# Designing a minibinder against a PemK/MazF family toxin

The site on this target, a PemK/MazF family toxin from a type II toxin-antitoxin system in unclassified Chloroflexota, posed a problem of mixed chemistry. Nonpolar side chains lay among histidines, acids and bases, so a binder had to cover greasy surfaces while finding partners for the polar groups it cut off from water.

Target sequence: MPAARGTIRSVLTADRSTVGALIITNDRWNARMPSVGVIAIRRSVDPGEAPYATRLDAGSFAVAPRLVSVLAPEDADSPLGSLVSVISPAELEAVEDRLCSFLQLPGVLGPIPRQVRALYARDPYPVWGDIYLADPLIGGERKRYVVVSPNAWNSVAPTATIVRTTTATKHDHVAFPPVQRGKAHACCGEATSVPRNALRLASRDRPIPSTLTLGDMVSIARGIATTHQLGDAVRRAGVETL

Starting minibinder, 70 residues in three helices and their loops: MSYKDKKFSDFTEEDEDEFFKDFSEFILKNKDKLLILTKKTMKKAIKEYKKDPNSKYKNLYQIIKFFKLS

The predicted pose of the binder on its target:
């Protein structure tokens, strides 16, 4: 049975964590893909995360910057366990608004696409739209990722949110939009938060990363909005119907 | 005719289903190379990080910690 959006499942590990995971990827993704996108359910919220956290009726918080991709619960190797709860439609709508806000989707998908710039940041940080290798990953091959978290987050936070690019398909899909003139496709339902110090340049000889175009980033934002069912949140934020 | 011979704009529902089936199989075959959390890789990362905080699993452990334990 496919994982249902809006459900909270336990997380099965060897530690004593009580963290829940809220499934946020849409039903079509969850039914067809081996992974689901989940938001951490926490008992407390770090101060920098507070604008993007949703307090749930049970007293816990859905923390939108803590988004990861996990094996779907149908797989025996999934870290997701039993159903804990189903959040209300109002709670899910609030989570959608915070995730939409965190990823700056209204600004990117609006009539004049733009990113939110970090004010007066002096230290290097992973910039929205930059391409990195995530280092190290189990299994050996380095994969390319684009930074999709906002620069206000990237400039101060210990993490960045990234989306994998792949050459494994040659076919466009809204969930897998072409980037770099079609040389790769972004896997928009696999958005994941990583430590920013895990991000590596593609070559030691190049001092700055390659960057996607604004058009590519709009396509990714649309793909993220689609795969995470954030279209209504974008519209609620004042962006005309897509 | 399969989805492989068409543009996305021309996909039928069957074409989309076939595309997703093929792509899903590719992802499953390569899951250990992708940033997709599994019970096995999470346990390995925690175990190896406890042995050696500078192990190649340090970053994966930090993802797990950021998501679960902090």
């Amino acid at each position: 049975m496919p994982a249902a959006r809006g459900t909270i499942r336990s997380v099965l590990t060897a530690d004593r964590s009580t963290v829940g995971a809220l499934i946020i990827t849409n039903d079509r993704w969850n039914a067809r893909m081996p992974s689901v996108g989940v938001i951490a359910i926490r008992r407390s919220v770090d101060p920098g995360e507070a604008p993007y956290a949703t307090r749930l009726d049970a007293g816990s918080f859905a923390v939108a910057p803590r988004l990861v991709s996990v094996l779907a619960p149908e797989d025996a190797d999934s870290p997701l366990g039993s159903l804990v709860s189903v959040i209300s439609p109002a709670e899910l709508e609030a989570v959608e608004d915070r995730l939409c806000s965190f990823l700056q989707l209204p600004g990117v998908l609006g009539p004049i696409p733009r990113q939110v710039r970090a004010l007066y940041a002096r230290d290097p940080y992973p910039v929205w739209g930059d391409i990195y290798l995530a280092d190290p990953l189990i299994g050996g091959e380095r994969k390319r990722y684009v930074v999709v978290s906002p620069n206000a987050w990237n400039s101060v936070a210990p993490t960045a949110t990234i989306v994998r690019t792949t050459t494994a398909t040659k076919h466009d899909h809204v969930a897998f939009p072409p980037v770099q003139r079609g040389k790769a496709h972004a896997c928009c339902g696999e958005a994941t938060s990583v430590p920013r110090n895990a991000l590596r340049l593609a070559s030691r000889d190049r001092p700055i990363p390659s960057t996607l175009t604004l058009g590519d980033m709009v396509s990714i934002a649309r793909g993220i909005a689609t795969t995470h069912q954030l279209g209504d949140a974008v519209r609620r934020a004042g962006v005309e119907t897509l | 005719m399969s989805y492989k011979d068409k543009k996305f704009s021309d996909f039928t529902e069957e074409d989309e289903d076939e595309f997703f089936k093929d792509f899903s199989e590719f992802i499953l075959k390569n899951k250990d190379k992708l940033l997709i959390l599994t019970k096995k890789t999470m346990k390995k990362a925690i175990k190896e990080y406890k042995k050696d905080p500078n192990s190649k699993y340090k970053n994966l452990y930090q993802i797990i910690k950021f998501f679960k334990l902090s």

Every structure and change in binding described here was computed rather than measured. Each mutant was made from the running best and compared with it.

## F67S

With F67S, predicted binding was greatly reduced from that of the starting design. In the binder's third helix, F67 had rested against the target's A21, V38, A40 and V68. Serine instead hydrogen-bonded to target T13 and the backbone of A14, while the binder shifted and lost two hydrogen bonds to target D77. A small polar group was probably a poor match for that nonpolar patch.

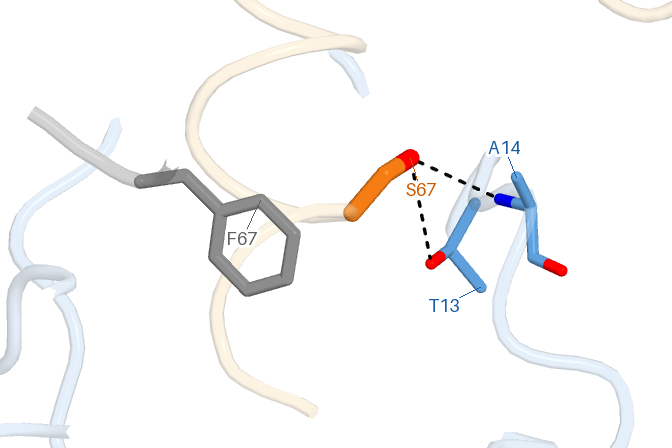
F67S near target T13 and A14, with the old binder laid onto the new pose, the old side chain gray, the new one orange and target residues blue. Dashes in these pictures mark polar contacts in a single prediction; a bond that most other predictions lack is treated as absent in the text.

## L28A

L28A made a much poorer predicted binder. The leucine, in the binder's first helix, had touched target P34, and without it the complex could not be modelled reliably. Alanine may have been too short to reach the nonpolar proline ring.

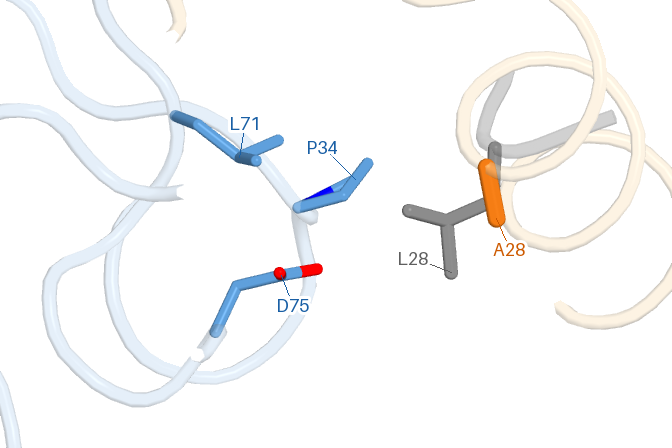
L28A with target P34, L71 and D75.

## L37F+T38K

The L37F+T38K mutant was expected to be a far weaker binder. In the loop after the binder's first helix, L37 had lain against target V68 and V70 and made backbone hydrogen bonds with S69 and L71. Its neighbor T38 had touched target L71 and hydrogen-bonded to D77. No dependable binding arrangement emerged for the mutant. Either larger side chain could have disturbed this close backbone pairing.

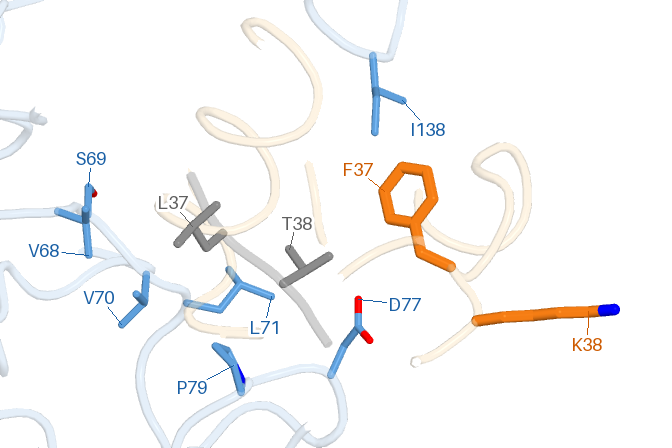
L37F+T38K laid onto the earlier pose, beside target V68, S69, V70, L71 and D77.

## L34M+L37Q

Predicted binding was also sharply reduced by L34M+L37Q. In the same binder loop, L34 had contacted target K143 and R164, but the mutant's placement was too uncertain to assign new contacts. Glutamine would put a polar amide where binder L37 had met two valines, a plausible cost, although the methionine could also have contributed.

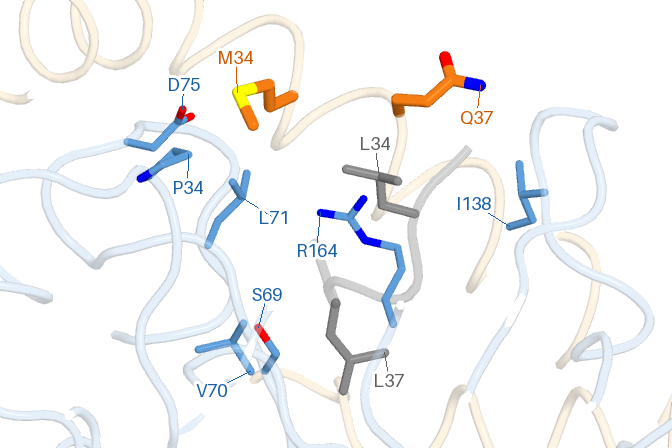
L34M+L37Q superimposed on the earlier pose, with target S69, V70, L71 and R164.

## M42L

M42L gave a much poorer predicted binder. In the binder's second helix, methionine had touched target P79. Leucine kept that contact and added one with target L12, so the contacts did not explain the loss.

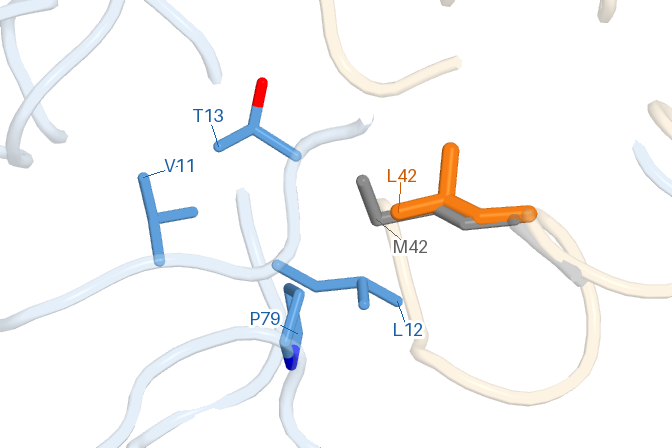
M42L beside target L12 and P79.

## I27F

I27F strongly reduced predicted binding. Like its first-helix neighbor L28, binder I27 had leaned on target P34, and the phenylalanine mutant could not be placed with confidence. A broad, rigid ring may have fitted poorly where a compact branched side chain had sat. The starting design remained the running best.

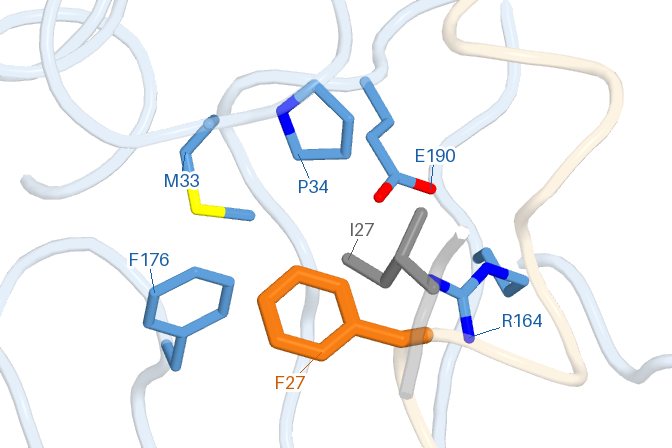
I27F laid onto the earlier pose, near target M33, P34 and E190.

## K68F

K68F improved predicted binding and became the running best. At the end of the binder's third helix, lysine had formed a salt bridge with target D15 and touched V19. Phenylalanine instead met target V11, and its backbone hydrogen-bonded to T13. Nearby, binder F67 gained a contact with target R66.

Salt bridges exposed to water often contribute little, because water already stabilizes both charges. Covering nonpolar surface with a ring may therefore have been the better trade.

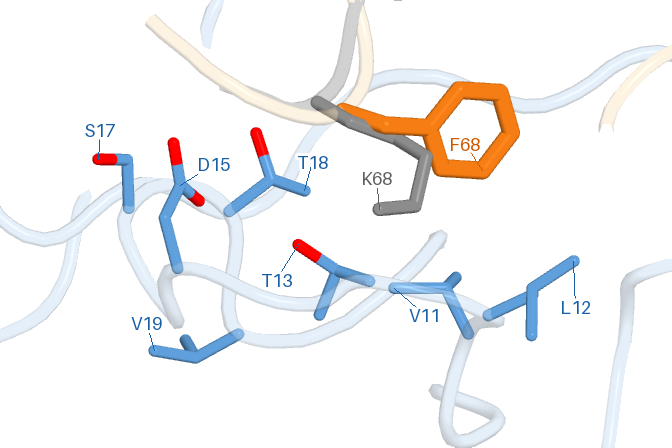
K68F among target V11, T13, D15 and V19.

## F19L

Adding F19L to the K68F design produced a far poorer predicted binder. In the binder's first helix, F19 had sat against target H173 and F176, whereas the mutant yielded no trustworthy complex. Leucine is hydrophobic too, which suggested that the size or flat face of phenylalanine mattered against these two rings.

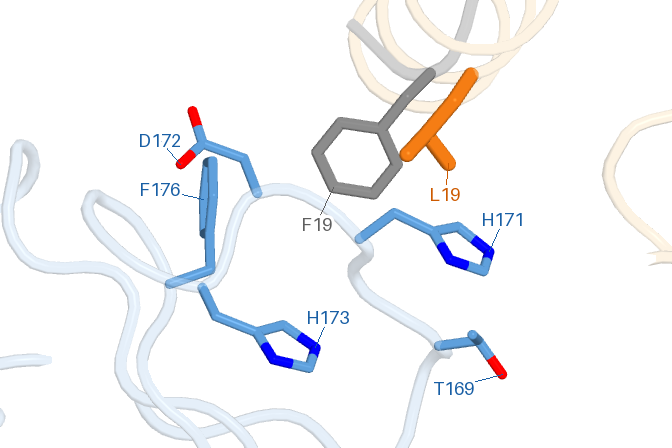
F19L near target H171, H173 and F176.

## I27Y

The I27Y mutant was expected to be a much weaker binder. Tyrosine kept the contact with target P34 and added a hydrogen bond to E190. Elsewhere, however, binder F8 lost its contact with target H173, binder E16 lost its hydrogen bond to that histidine, and binder F19 parted from target F176.

Together with I27F, this suggested that an aromatic ring at position 27 disturbed the seating of the first helix, at a cost that a new hydrogen bond could not repay.

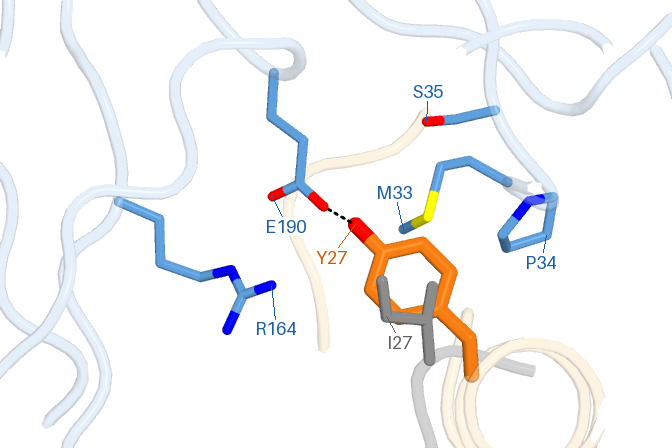
I27Y with target P34 and E190.

## L60I

Predicted binding was essentially unchanged by L60I. In the binder's third helix, L60 had only grazed target L137 and I138. Isoleucine made firmer contact with L137, while binder L35 lost contacts with target I138, I162 and T192. Gains and losses may have cancelled, and the mutation was not kept.

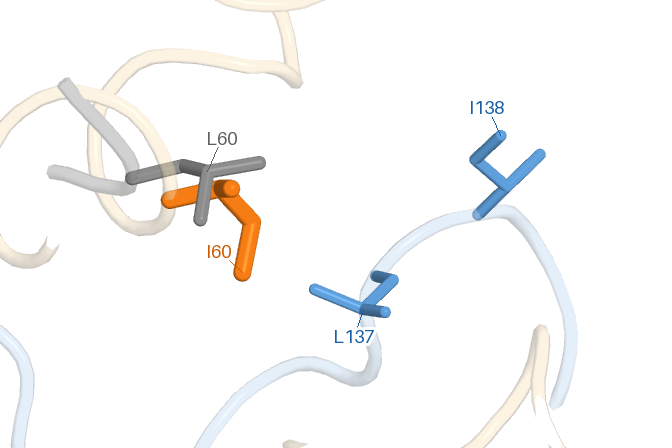
L60I beside target L137 and I138.

## F11W+F67L

F11W+F67L made a better predicted binder, and both mutations joined K68F in the running best. In the binder's opening loop, tryptophan touched target H171, as phenylalanine had. At binder position 67, leucine retained target R66 and V68 but gave up several other contacts, including A21, V38 and A40, and its backbone hydrogen bond moved from target T18 to R42. Binder K43 and I46 also picked up target T13.

Unlike the earlier serine, leucine kept position 67 nonpolar, which may explain why it was accommodated. Tryptophan may have offered the histidine a broader face, but neither mutation was tested alone, so the credit belonged to the pair.

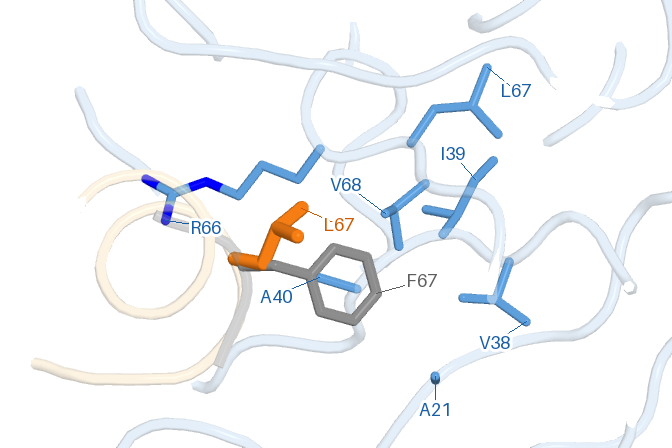
F67L with target A21, V38, A40, R66 and V68.

## F23K+L69M

F23K+L69M greatly reduced predicted binding. In the binder's first helix, F23 had touched target F176. Lysine instead formed a salt bridge with target E74 and hydrogen bonds to the backbones of N30 and M33. Meanwhile, binder Y3 and F8 lost target H171 and H173, respectively, and binder E16 lost its salt bridge to target R28.

In the binder's tail, methionine kept leucine's contacts with target D15 and R42 but lost A14. The lysine may have drawn the first helix away from its partners, though its effect was not isolated.

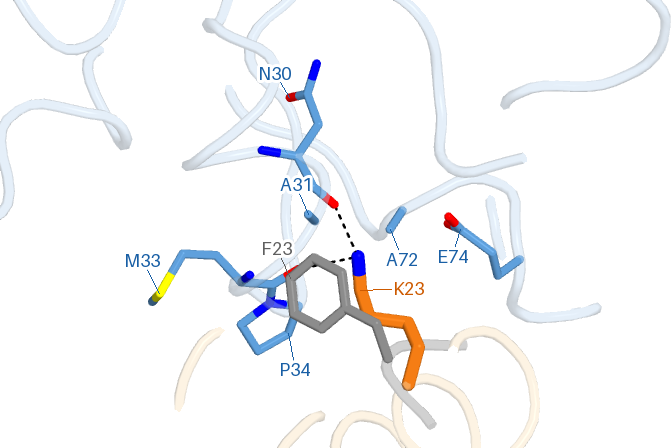
F23K near target N30, M33 and E74, with the old binder laid onto the new pose.

## W11L+K40R

The W11L+K40R mutant was expected to be a weaker binder. Leucine still touched target H171, and arginine, in the binder's second helix, preserved the backbone hydrogen bond to target D77. The losses appeared at binder E16, which gave up packing against target R32 and H173 and its hydrogen bond to the latter. Removing the ring at position 11 may have loosened this region, but a role for K40R could not be excluded.

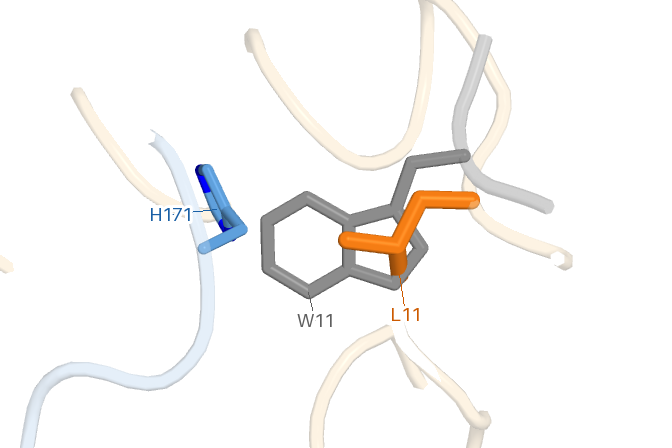
W11L beside target H171, with the old binder superimposed on the new pose.

## T38V+L60Y

T38V+L60Y gave a far poorer predicted binder, with no reliable placement on the target. Valine resembles threonine in shape but lacks the hydroxyl with which binder T38 had bonded to target D77. Tyrosine added bulk where binder L60 had lightly brushed target L137 and I138. Either the missing bond or crowding could have been responsible.

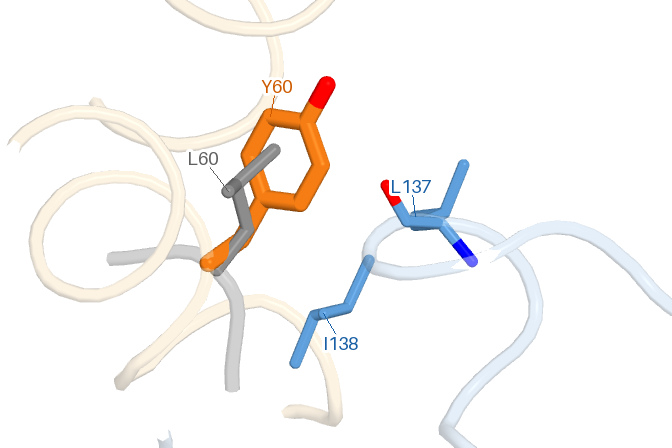
L60Y laid onto the earlier pose, next to target L137 and I138.

## F23E

With F23E, predicted binding was improved, and the mutation was carried forward. Glutamate preserved phenylalanine's contact with target F176, added packing against M33 and K170, and formed a salt bridge with K170. It also came close to target E190, a like charge.

The attraction and added packing apparently outweighed that repulsion. The contrast with F23K+L69M was consistent with a preference for negative charge here, although that mutant had carried a second change.

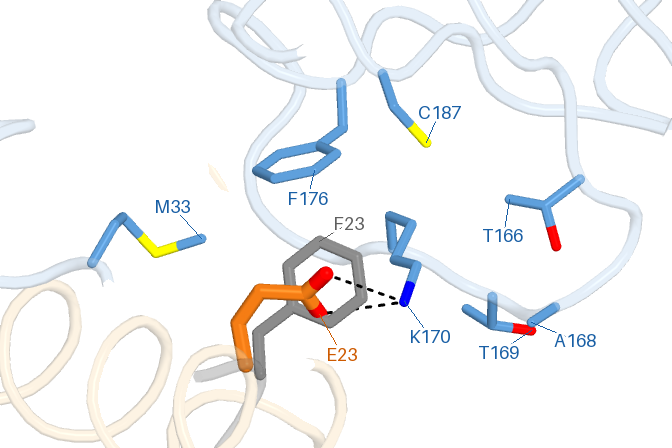
F23E with target M33, K170 and F176.

## The final design

The overall best carried F11W+F23E+F67L+K68F. It was expected to be a much stronger binder than the starting design, and its interface was predicted with confidence.

Final sequence: MSYKDKKFSDWTEEDEDEFFKDESEFILKNKDKLLILTKKTMKKAIKEYKKDPNSKYKNLYQIIKFLFLS

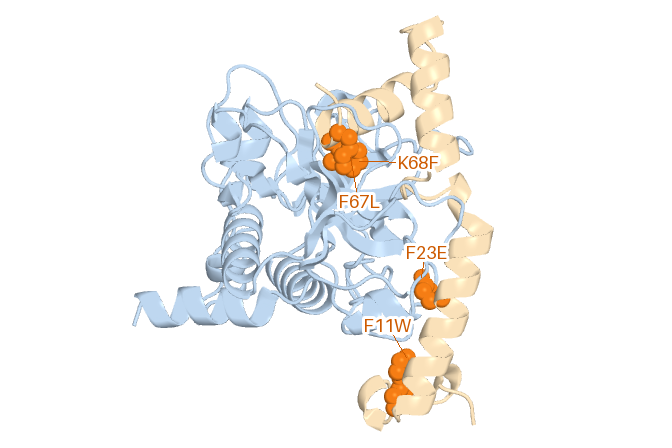
The final complex, with the target pale blue, the binder pale orange and the side chains changed by F11W+F23E+F67L+K68F as orange spheres.

## What this target wants from a binder

Near the binder's N-terminus, the predictions favored aromatic side chains facing the target loop from K170 to F176: phenylalanine at 19 and, as part of a double mutation, tryptophan at 11. Glutamate at 23 suited target K170. Against target P34, they favored the medium-sized aliphatic residues I27 and L28, and disfavored rings at 27 or alanine at 28.

In the binder's middle, the favored designs kept L37 paired with the target strand at S69 to L71, T38 bonded to target D77, and methionine at 42 against target P79. The evidence against replacing 37 and 38 came only from double mutants. Near the C-terminus, the predictions favored a nonpolar residue at 67 and phenylalanine at 68, while position 60 accepted leucine or isoleucine.

New polar bonds alone were a poor guide. The mutants carrying serine at 67, tyrosine at 27 or lysine at 23 all gained them, yet lost contacts elsewhere and were much poorer predicted binders.